# Designing a minibinder against DddW

The surface we are covering consists of a short helix, the strands beside it and several surrounding loops. It belongs to the dimethylsulfoniopropionate lyase DddW from Roseobacteraceae, and our 88-residue minibinder lies across it using helices 1 and 3. The structures are computed, and every effect on binding, however believable, is a prediction that has not been measured.

Here is the target: MKPLPVHVPVDGPAPEHWNDATKGSVMFRTLVDGSHGPTAGLVQGIATIAPGQTEAPHHHDIAETAYVLGGTGSVTLGDRTLEIRPGDSVYIPPQCRHAWTASDSDQLRFLYTFPADRFDDVSYHFERAA

And here is the starting binder: SPDEEFEAFLAAAWKQLGRLLRELRALALEKKRITSGKGRRRYERRARRLKAEARVFLAELQAQQAKRPSQDTDDMIERVKWMLSQLQ

Predicted starting complex, target first:
């Protein structure tokens, strides 16, 4: 397949959610995705987490980067929890357990990127809820 | 002032949404552990109660959005709609 340039307007794909409330209240939009257009090698989207909410711990078989667009909160990486704020970048290696928590005062918004052709190729492995 | 009142609405609405989302997650965990007919009926009563609360809250958010549009209110509406979809 030959990748081609694309432009995804800000009002592009509709918001998505995990269809399992135990995974947390995460609203995400995958903007660059080989399922939506002739792209390959990179997936990009935006996730938001409501104040005080957490995306449940999980890992995936490929790396992820995230860039915080707005709000404050924390990210759990393995056994460490780090505070994050707008402008921060996070690198998550393959198989690395992680979870995202928004502060009680703001929605946490971040840009996520995967080195994959399509978002559906990223296999999410959620831990069992306590 | 009108701006202070609007910000107070948003703060209260985010707090209410957080409460409803915590209840939704608790119910989802409970649903995975149902082992009896009694447990299923309890879950169903709690789920119906949460659905009713979410519908009232959705109407309040939609009324506020019509009066003074904002991205915060839009995002809350989207999340309540998702919540309702999880309770069907």
């Amino acid at each position: 397949m030959k990748p081609l340039p694309v432009h995804v307007p800000v009002d592009g794909p509709a918001p998505e959610h995990w269809n399992d409330a135990t995974k947390g209240s995460v609203m995400f939009r995958t903007l660059v995705d080989g399922s939506h257009g002739p792209t390959a090698g990179l997936v990009q989207g935006i996730a938001t987490i409501a104040p005080g909410q957490t995306e449940a711990p999980h890992h995936h078989d490929i790396a992820e980067t995230a860039y915080v667009l707005g709000g404050t909160g924390s990210v759990t990486l393995g056994d460490r929890t780090l505070e994050i704020r707008p402008g921060d970048s996070v690198y998550i290696p393959p198989q690395c357990r992680h979870a995202w928590t928004a502060s009680d005062s703001d929605q946490l918004r971040f840009l996520y990127t995967f080195p994959a052709d399509r978002f559906d190729d990223v296999s999410y492995h959620f831990e069992r809820a306590a | 002032s009108p701006d202070e009142e609007f910000e107070a609405f948003l703060a209260a609405a985010w707090k209410q949404l957080g409460r409803l989302l915590r209840e939704l997650r608790a119910l989802a965990l409970e649903k995975k552990r149902i082992t009896s007919g009694k447990g299923r009926r309890r879950y169903e009563r709690r789920a119906r109660r949460l659905k009713a609360e979410a519908r009232v809250f959705l109407a309040e958010l939609q009324a506020q959005q019509a009066k003074r549009p904002s991205q915060d209110t839009d995002d809350m509406i989207e999340r309540v709609k998702w919540m309702l979809s999880q309770l069907q």

In each round a script mutates the best binder so far, the parent sequence, and we compare the variant with it.

Round 1. We begin with p.Leu21Met, p.Leu29Tyr and p.Glu78Tyr, and the variant ranks far lower. In the parent, Leu21 and Leu29 of helix 1 rest on the target's Ser25 and Gln53, and Thr22 and Ala129, respectively. Glu78, on helix 3, hydrogen-bonds to target His17. The variant has no reliable placement, so we cannot tell which loss matters.

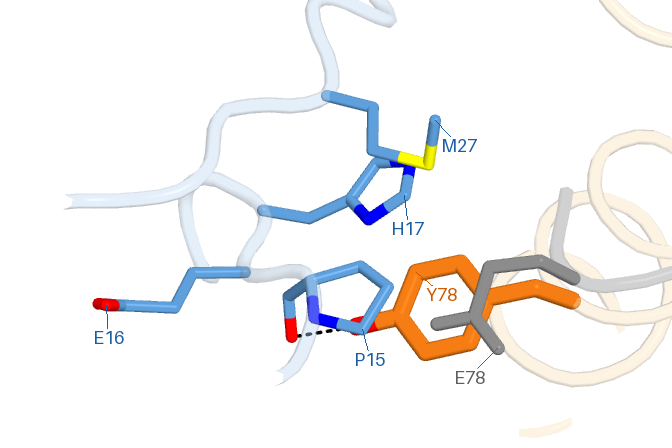
The p.Glu78Tyr site with target Pro15, Glu16, His17 and Met27; in all close-ups, old side chains are gray, new ones orange and target residues blue. These views use one predicted model apiece and draw its polar contacts as dashes; the discussion ignores those that don't recur across predictions.

Round 2. Together, p.Trp82Ser and p.Gln86Leu are predicted to be very harmful. The binder's Trp82 covers target His17, Ala21 and Ser25, while its Gln86 hydrogen-bonds to target Asn19. Serine gives up the broad ring and leucine the polar tip; either could explain why no convincing complex emerges.

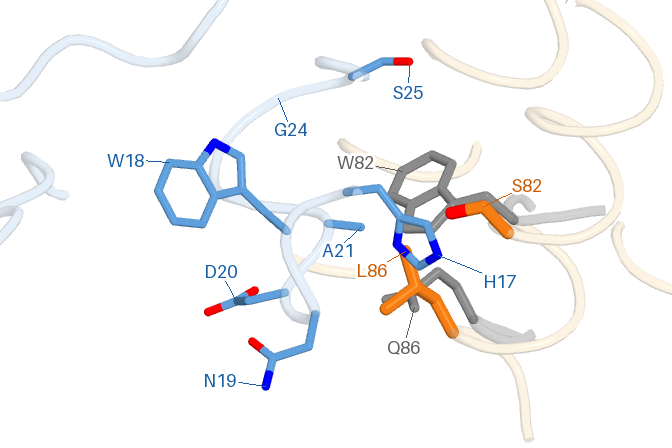
Mutations p.Trp82Ser and p.Gln86Leu beside target His17, Asn19, Ala21 and Ser25.

Round 3. With p.Arg25Met and p.Leu29Phe, the design ranks much worse. Both original side chains meet target Thr22, the arginine by hydrogen-bonding to its backbone. Methionine cannot donate that bond, a possible cause, though the variant's position is too uncertain to check.

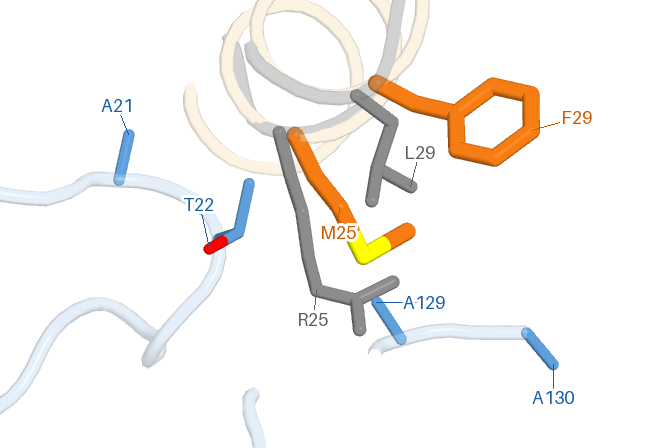
Mutations p.Arg25Met and p.Leu29Phe, overlaid on the parent's pose, with target Ala21, Thr22 and Ala129.

Round 4. The combination p.Leu21Gly, p.Arg22Lys and p.Leu29Asn ranks lower. The binder's Gly21 only grazes target Gln53, and its Asn29 finds no stable partner. Its Lys22 gains a salt bridge to target Asp104, but the binder shifts and loses its hold on the target's short helix. The new charge pair apparently cannot compensate.

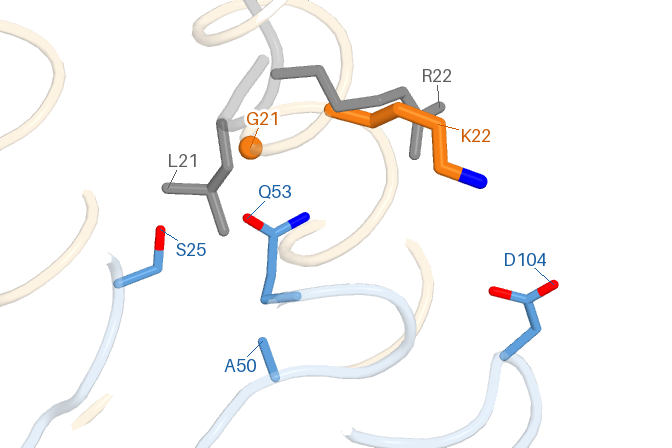
Mutations p.Leu21Gly and p.Arg22Lys near target Ser25, Ala50, Gln53 and Asp104.

Round 5. Next come p.Trp14Tyr, p.Ala28Asp and p.Glu78Asp, which rank far worse. The parent's Trp14, on helix 1, lies over target Ala50, Pro51 and Gln107, and its Ala28 sits against target Ala21. A smaller ring, a charge against a methyl group and a shortened acid are all suspects, with no trustworthy pose to separate them.

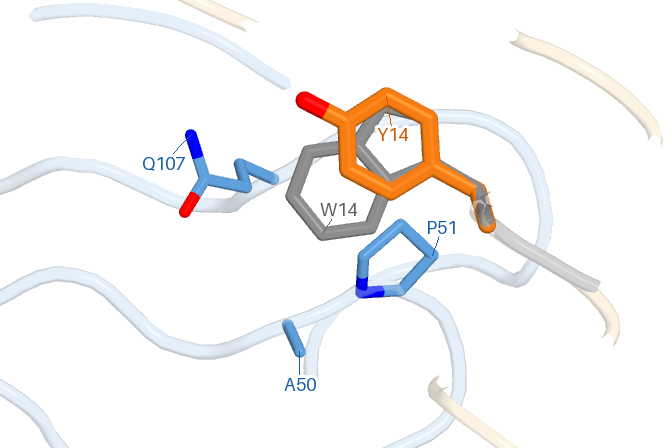
Mutation p.Trp14Tyr, overlaid on the parent's pose, with target Ala50, Pro51 and Gln107.

Round 6. On its own, p.Leu21Thr ranks much lower. Leucine reaches target Ser25 and Gln53, whereas the threonine variant cannot be placed with confidence. Among these particular neighbors, the shorter side chain may leave too much space unfilled.

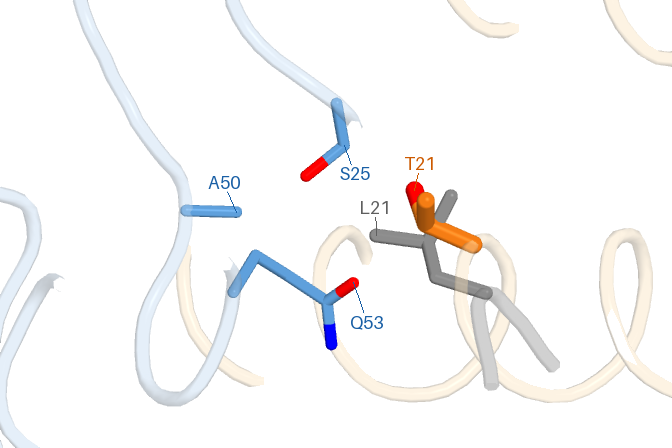
Mutation p.Leu21Thr with target Ser25, Ala50 and Gln53.

Round 7. Another single mutation, p.Trp14Gln, is predicted to be strongly harmful. No dependable complex forms, and this time we can blame one position. A flexible amide is probably a poor substitute for a flat ring against the target's nonpolar Ala50 and Pro51.

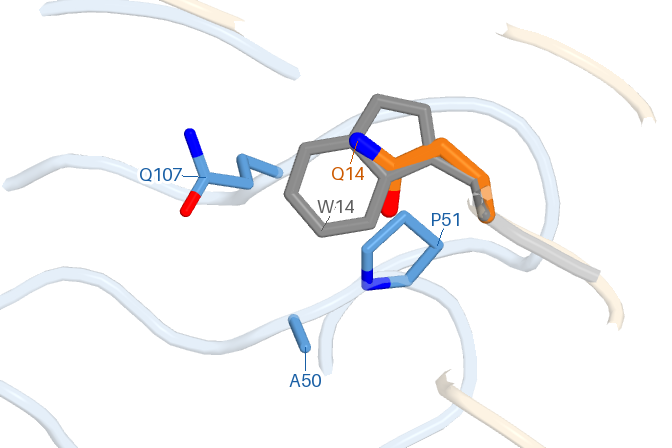
Mutation p.Trp14Gln, overlaid on the parent's pose, with target Ala50, Pro51 and Gln107.

Round 8. A variant carrying p.Trp14Val, p.Lys32Thr and p.Arg79Leu ranks far below the parent sequence. Valine still touches target Pro51, but with less surface, and threonine loses the lysine's salt bridge to target Asp20. On helix 3, leucine rests on target His17, abandoning the arginine's hydrogen bonds to target Ser25, Thr48 and Gln107. All three may contribute.

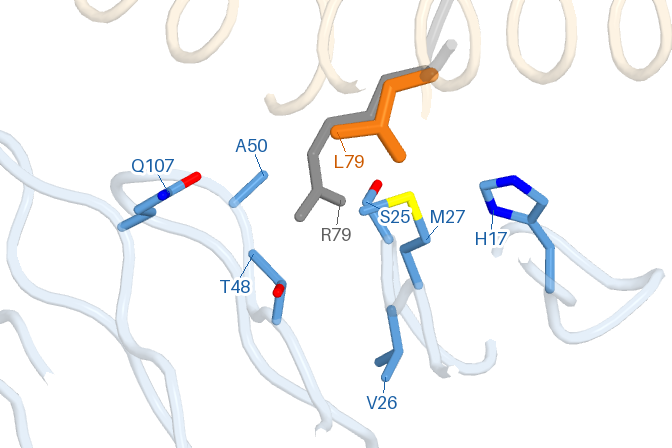
Mutation p.Arg79Leu with target His17, Ser25, Met27, Thr48 and Gln107.

Round 9. Now take p.Arg79Gln alone: it ranks higher. Glutamine gives up the arginine's hydrogen bonds and settles against target Met27. Elsewhere, the binder's Leu17 reaches target Ala50, its Gly18 backbone bonds to target Gln53, and its Asp75 pairs with target Arg29, although its Glu78 lets go of target His17. Perhaps a smaller, neutral side chain lets the helices seat better. This becomes the parent sequence.

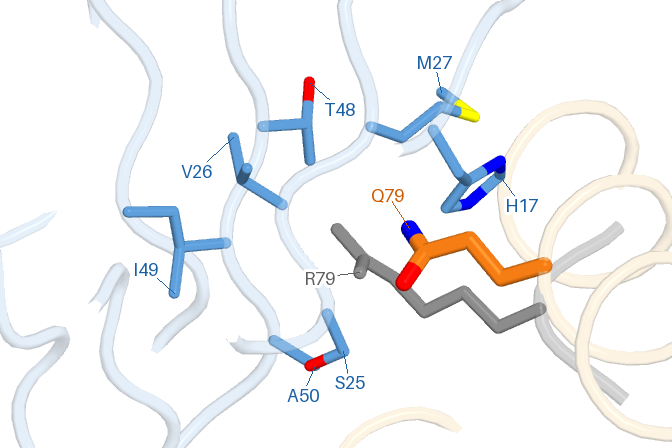
Mutation p.Arg79Gln with target His17, Ser25, Met27, Thr48 and Ala50.

Round 10. Pairing p.Trp14Gln with p.Leu24Tyr ranks much worse. Glutamine hydrogen-bonds to target Gln107 but loses the ring's contact with target Thr48 and Ala50. Tyrosine only brushes target Ala21, where leucine fitted, and the binder's Ala28 and Trp82 also leave that residue. As in round 7, an amide seems unable to replace the ring.

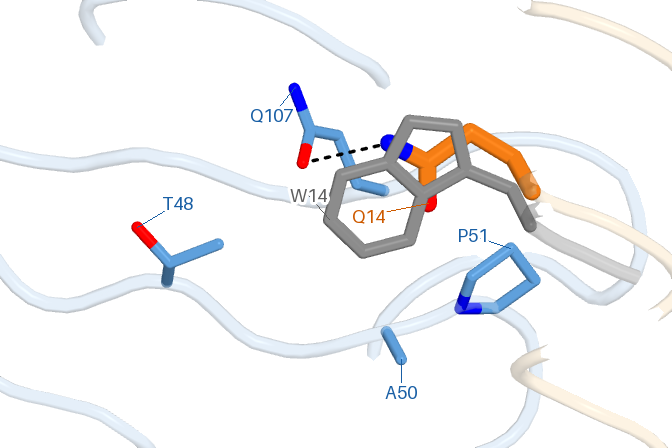
Mutation p.Trp14Gln with target Thr48, Ala50, Pro51 and Gln107.

Round 11. Two mutations on helix 1, p.Leu29Phe and p.Lys32Glu, are predicted to be helpful. Leucine was touching only target Thr22; phenylalanine spans both Thr22 and Ala129, and the binder's Arg25 closes onto that threonine too. Glutamate hardly touches it, whereas lysine did. The ring is the likelier contributor, though it isn't isolated, and we carry both forward.

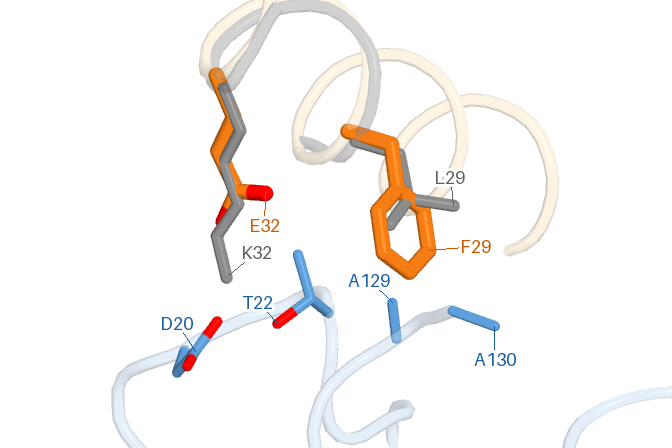
Mutations p.Leu29Phe and p.Lys32Glu with target Asp20, Thr22 and Ala129.

Round 12. The set p.Arg22Asn, p.Trp82Tyr and p.Met83Ile ranks far lower. Asparagine gains a hydrogen bond to target Gln53, and binder position 83 has no lasting contact either way. Tyrosine keeps target His17 but misses Ala21 and Ser25, and the binder's Arg25 releases target Thr22. The ring's size may matter as much as its aromatic character.

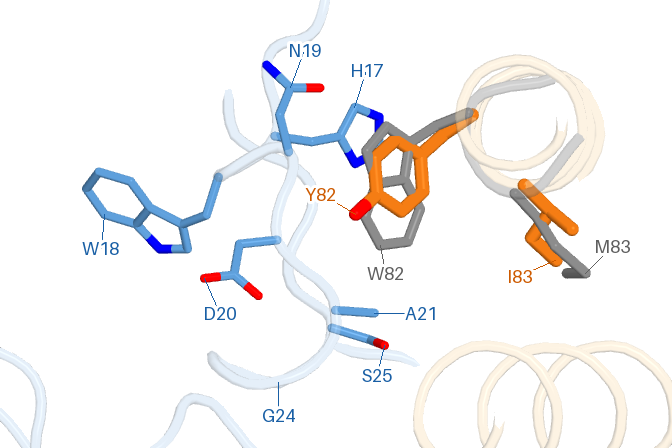
Mutations p.Trp82Tyr and p.Met83Ile near target His17, Asn19, Ala21 and Ser25.

Round 13. By itself, p.Phe29Lys is predicted to do great harm. Lysine leaves target Thr22 and scarcely reaches Ala129, and the binder's Arg25 again loses its backbone hydrogen bond. This suggests that nonpolar packing here helps support the neighboring polar contact.

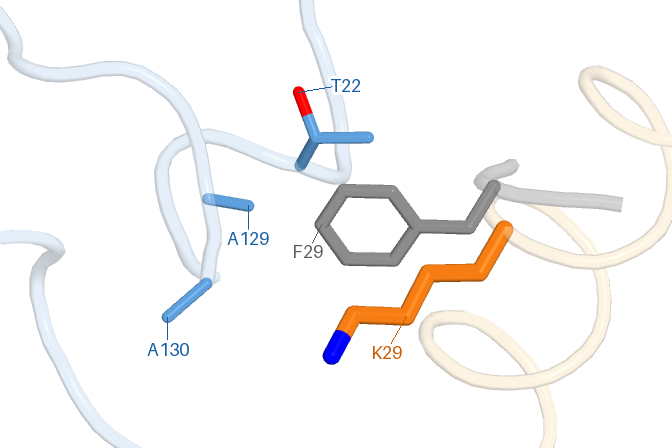
Mutation p.Phe29Lys with target Thr22, Ala129 and Ala130.

Round 14. With p.Arg22Gln, p.Arg25Thr and p.Phe29Leu, the binder ranks worse. Glutamine hydrogen-bonds to target Gln53, and the binder's Glu32 finds target Arg128. However, threonine no longer bonds to target Thr22, and leucine loses target Ala129. Those losses appear to outweigh the polar gains.

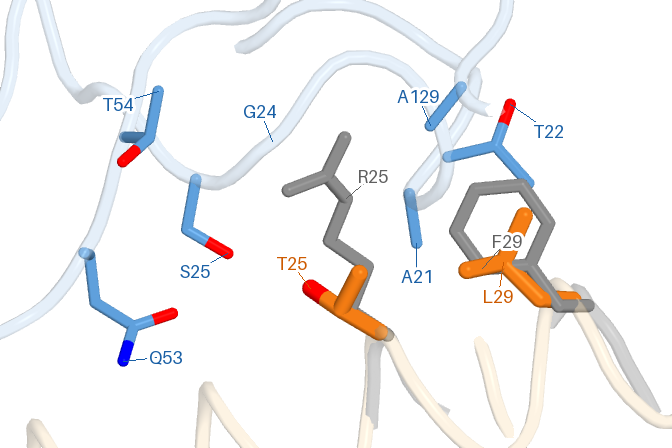
Mutations p.Arg25Thr and p.Phe29Leu with target Ala21, Thr22, Gln53 and Ala129.

Round 15. Introducing p.Gly18Trp and p.Leu21Tyr gives a design that ranks much lower. Both original residues, a turn apart on helix 1, meet target Gln53. Two large rings may overcrowd that spot, but we have no credible pose to confirm it.

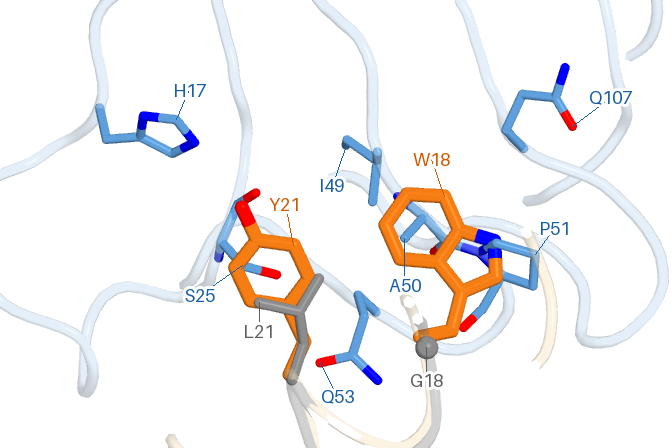
Mutations p.Leu21Tyr and p.Gly18Trp, overlaid on the parent's pose, with target Ser25, Ala50, Pro51 and Gln53.

Round 16. The trio p.Lys15Leu, p.Asp74Tyr and p.Gln79Glu is predicted to be harmful. Leucine adds contact with target Pro51, and glutamate hydrogen-bonds to target His17. Tyrosine, though, forfeits the aspartate's salt bridge to target Arg29, while the binder's Arg25 and Trp82 slip off target Thr22 and Ser25, respectively. Local gains seem to be paid for elsewhere.

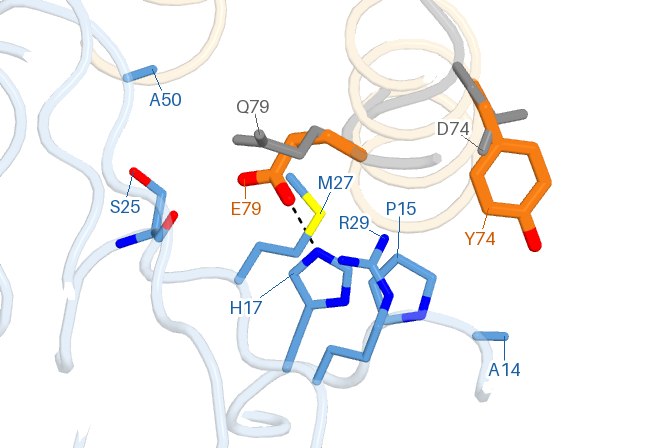
Mutations p.Gln79Glu and p.Asp74Tyr with target Pro15, His17, Met27 and Arg29.

Round 17. Combining p.Leu17Met, p.Gly18Leu and p.Leu21Thr, we get a design that ranks better. Methionine moves the contact from target Ala50 to Pro51, and the new leucine lies against Pro51 and Asp104. Threonine keeps target Ser25 and Gln53, adds Ala50, and makes a backbone hydrogen bond with Gln53. The binder's Arg22 also pairs with target Asp104. Remember that threonine alone ranked far lower in round 6. The added bulk nearby may complement it, though the parent has changed too. All three are kept.

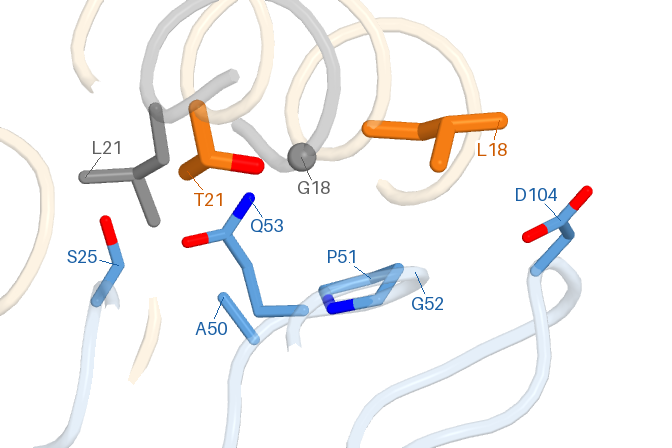
Mutations p.Leu21Thr and p.Gly18Leu with target Ser25, Ala50, Pro51, Gln53 and Asp104.

Round 18. Together, p.Thr21Gln and p.Trp82Leu rank far worse. The parent's Trp82 now spreads across target His17, Asn19, Asp20, Ala21 and Ser25, hydrogen-bonding to Asn19. Leucine offers neither that area nor that bond, and glutamine may be too long for the threonine's niche. The variant's placement is unresolved.

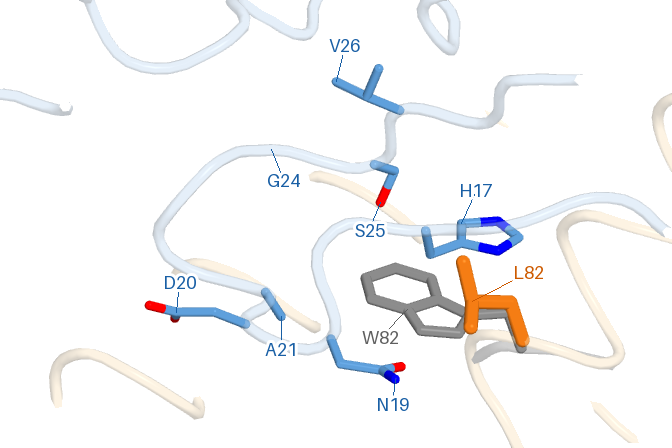
Mutation p.Trp82Leu, overlaid on the parent's pose, with target His17, Asn19, Ala21 and Ser25.

Round 19. The single mutation p.Gln79Gly ranks much lower. In this parent, glutamine hydrogen-bonds to target His17 and the backbone of target Ser25. Glycine makes no lasting contact, and the binder's Asp72, Asp74 and Trp82 lose polar bonds as well. Glycine may also loosen helix 3, so shrinking this side chain evidently has its limits.

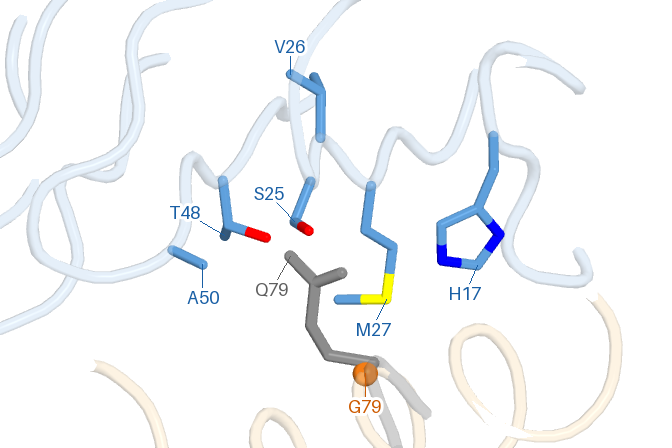
Mutation p.Gln79Gly with target His17, Ser25, Met27 and Thr48.

Our best design is therefore the one from round 17, which also carries the mutations of rounds 9 and 11. It ranks far above the start, and its interface is predicted with confidence.

Its sequence is: SPDEEFEAFLAAAWKQMLRLTRELRALAFEKERITSGKGRRRYERRARRLKAEARVFLAELQAQQAKRPSQDTDDMIEQVKWMLSQLQ

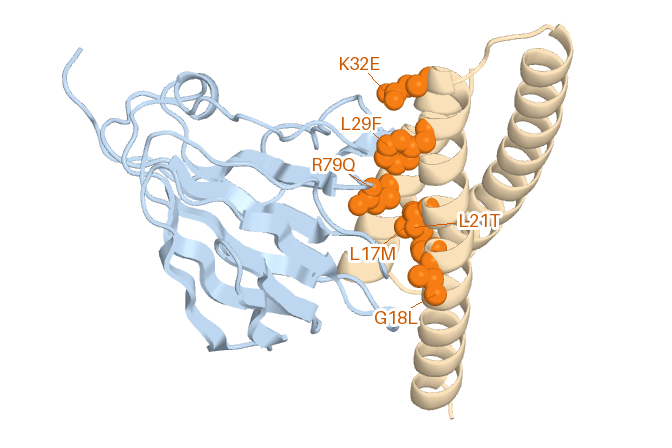
The final complex, with the target pale blue, the binder pale orange and side chains that differ from the start as orange spheres.

So what does this target want? On binder helix 1, the predictions favor tryptophan at 14 against target Pro51 and Gln107, with nonpolar side chains at 17 and 18 also covering Pro51. Threonine at 21 is favored only in that company. Around the target's short helix, they favor leucine at 24 and alanine at 28 on Ala21, arginine at 25 bonding to the Thr22 backbone, and phenylalanine at 29 bridging Thr22 and Ala129. Glutamate at 32 is less certain, since it ends up near the like charge of target Asp20.

On binder helix 3, the predictions favor a mid-sized, neutral hydrogen bonder, glutamine, at 79, and tryptophan at 82 across the target's His17 to Ser25 stretch. Aspartates at 74 and 75 complement target Arg29 and Arg109.

The predictions argue against shrinking either tryptophan, putting lysine at 29 or glycine at 79, and crowding large rings into 18 and 21. The evidence is firmest at binder positions 14, 29 and 79, where single mutations support the final choice; elsewhere it rests largely on combinations and modelled contacts.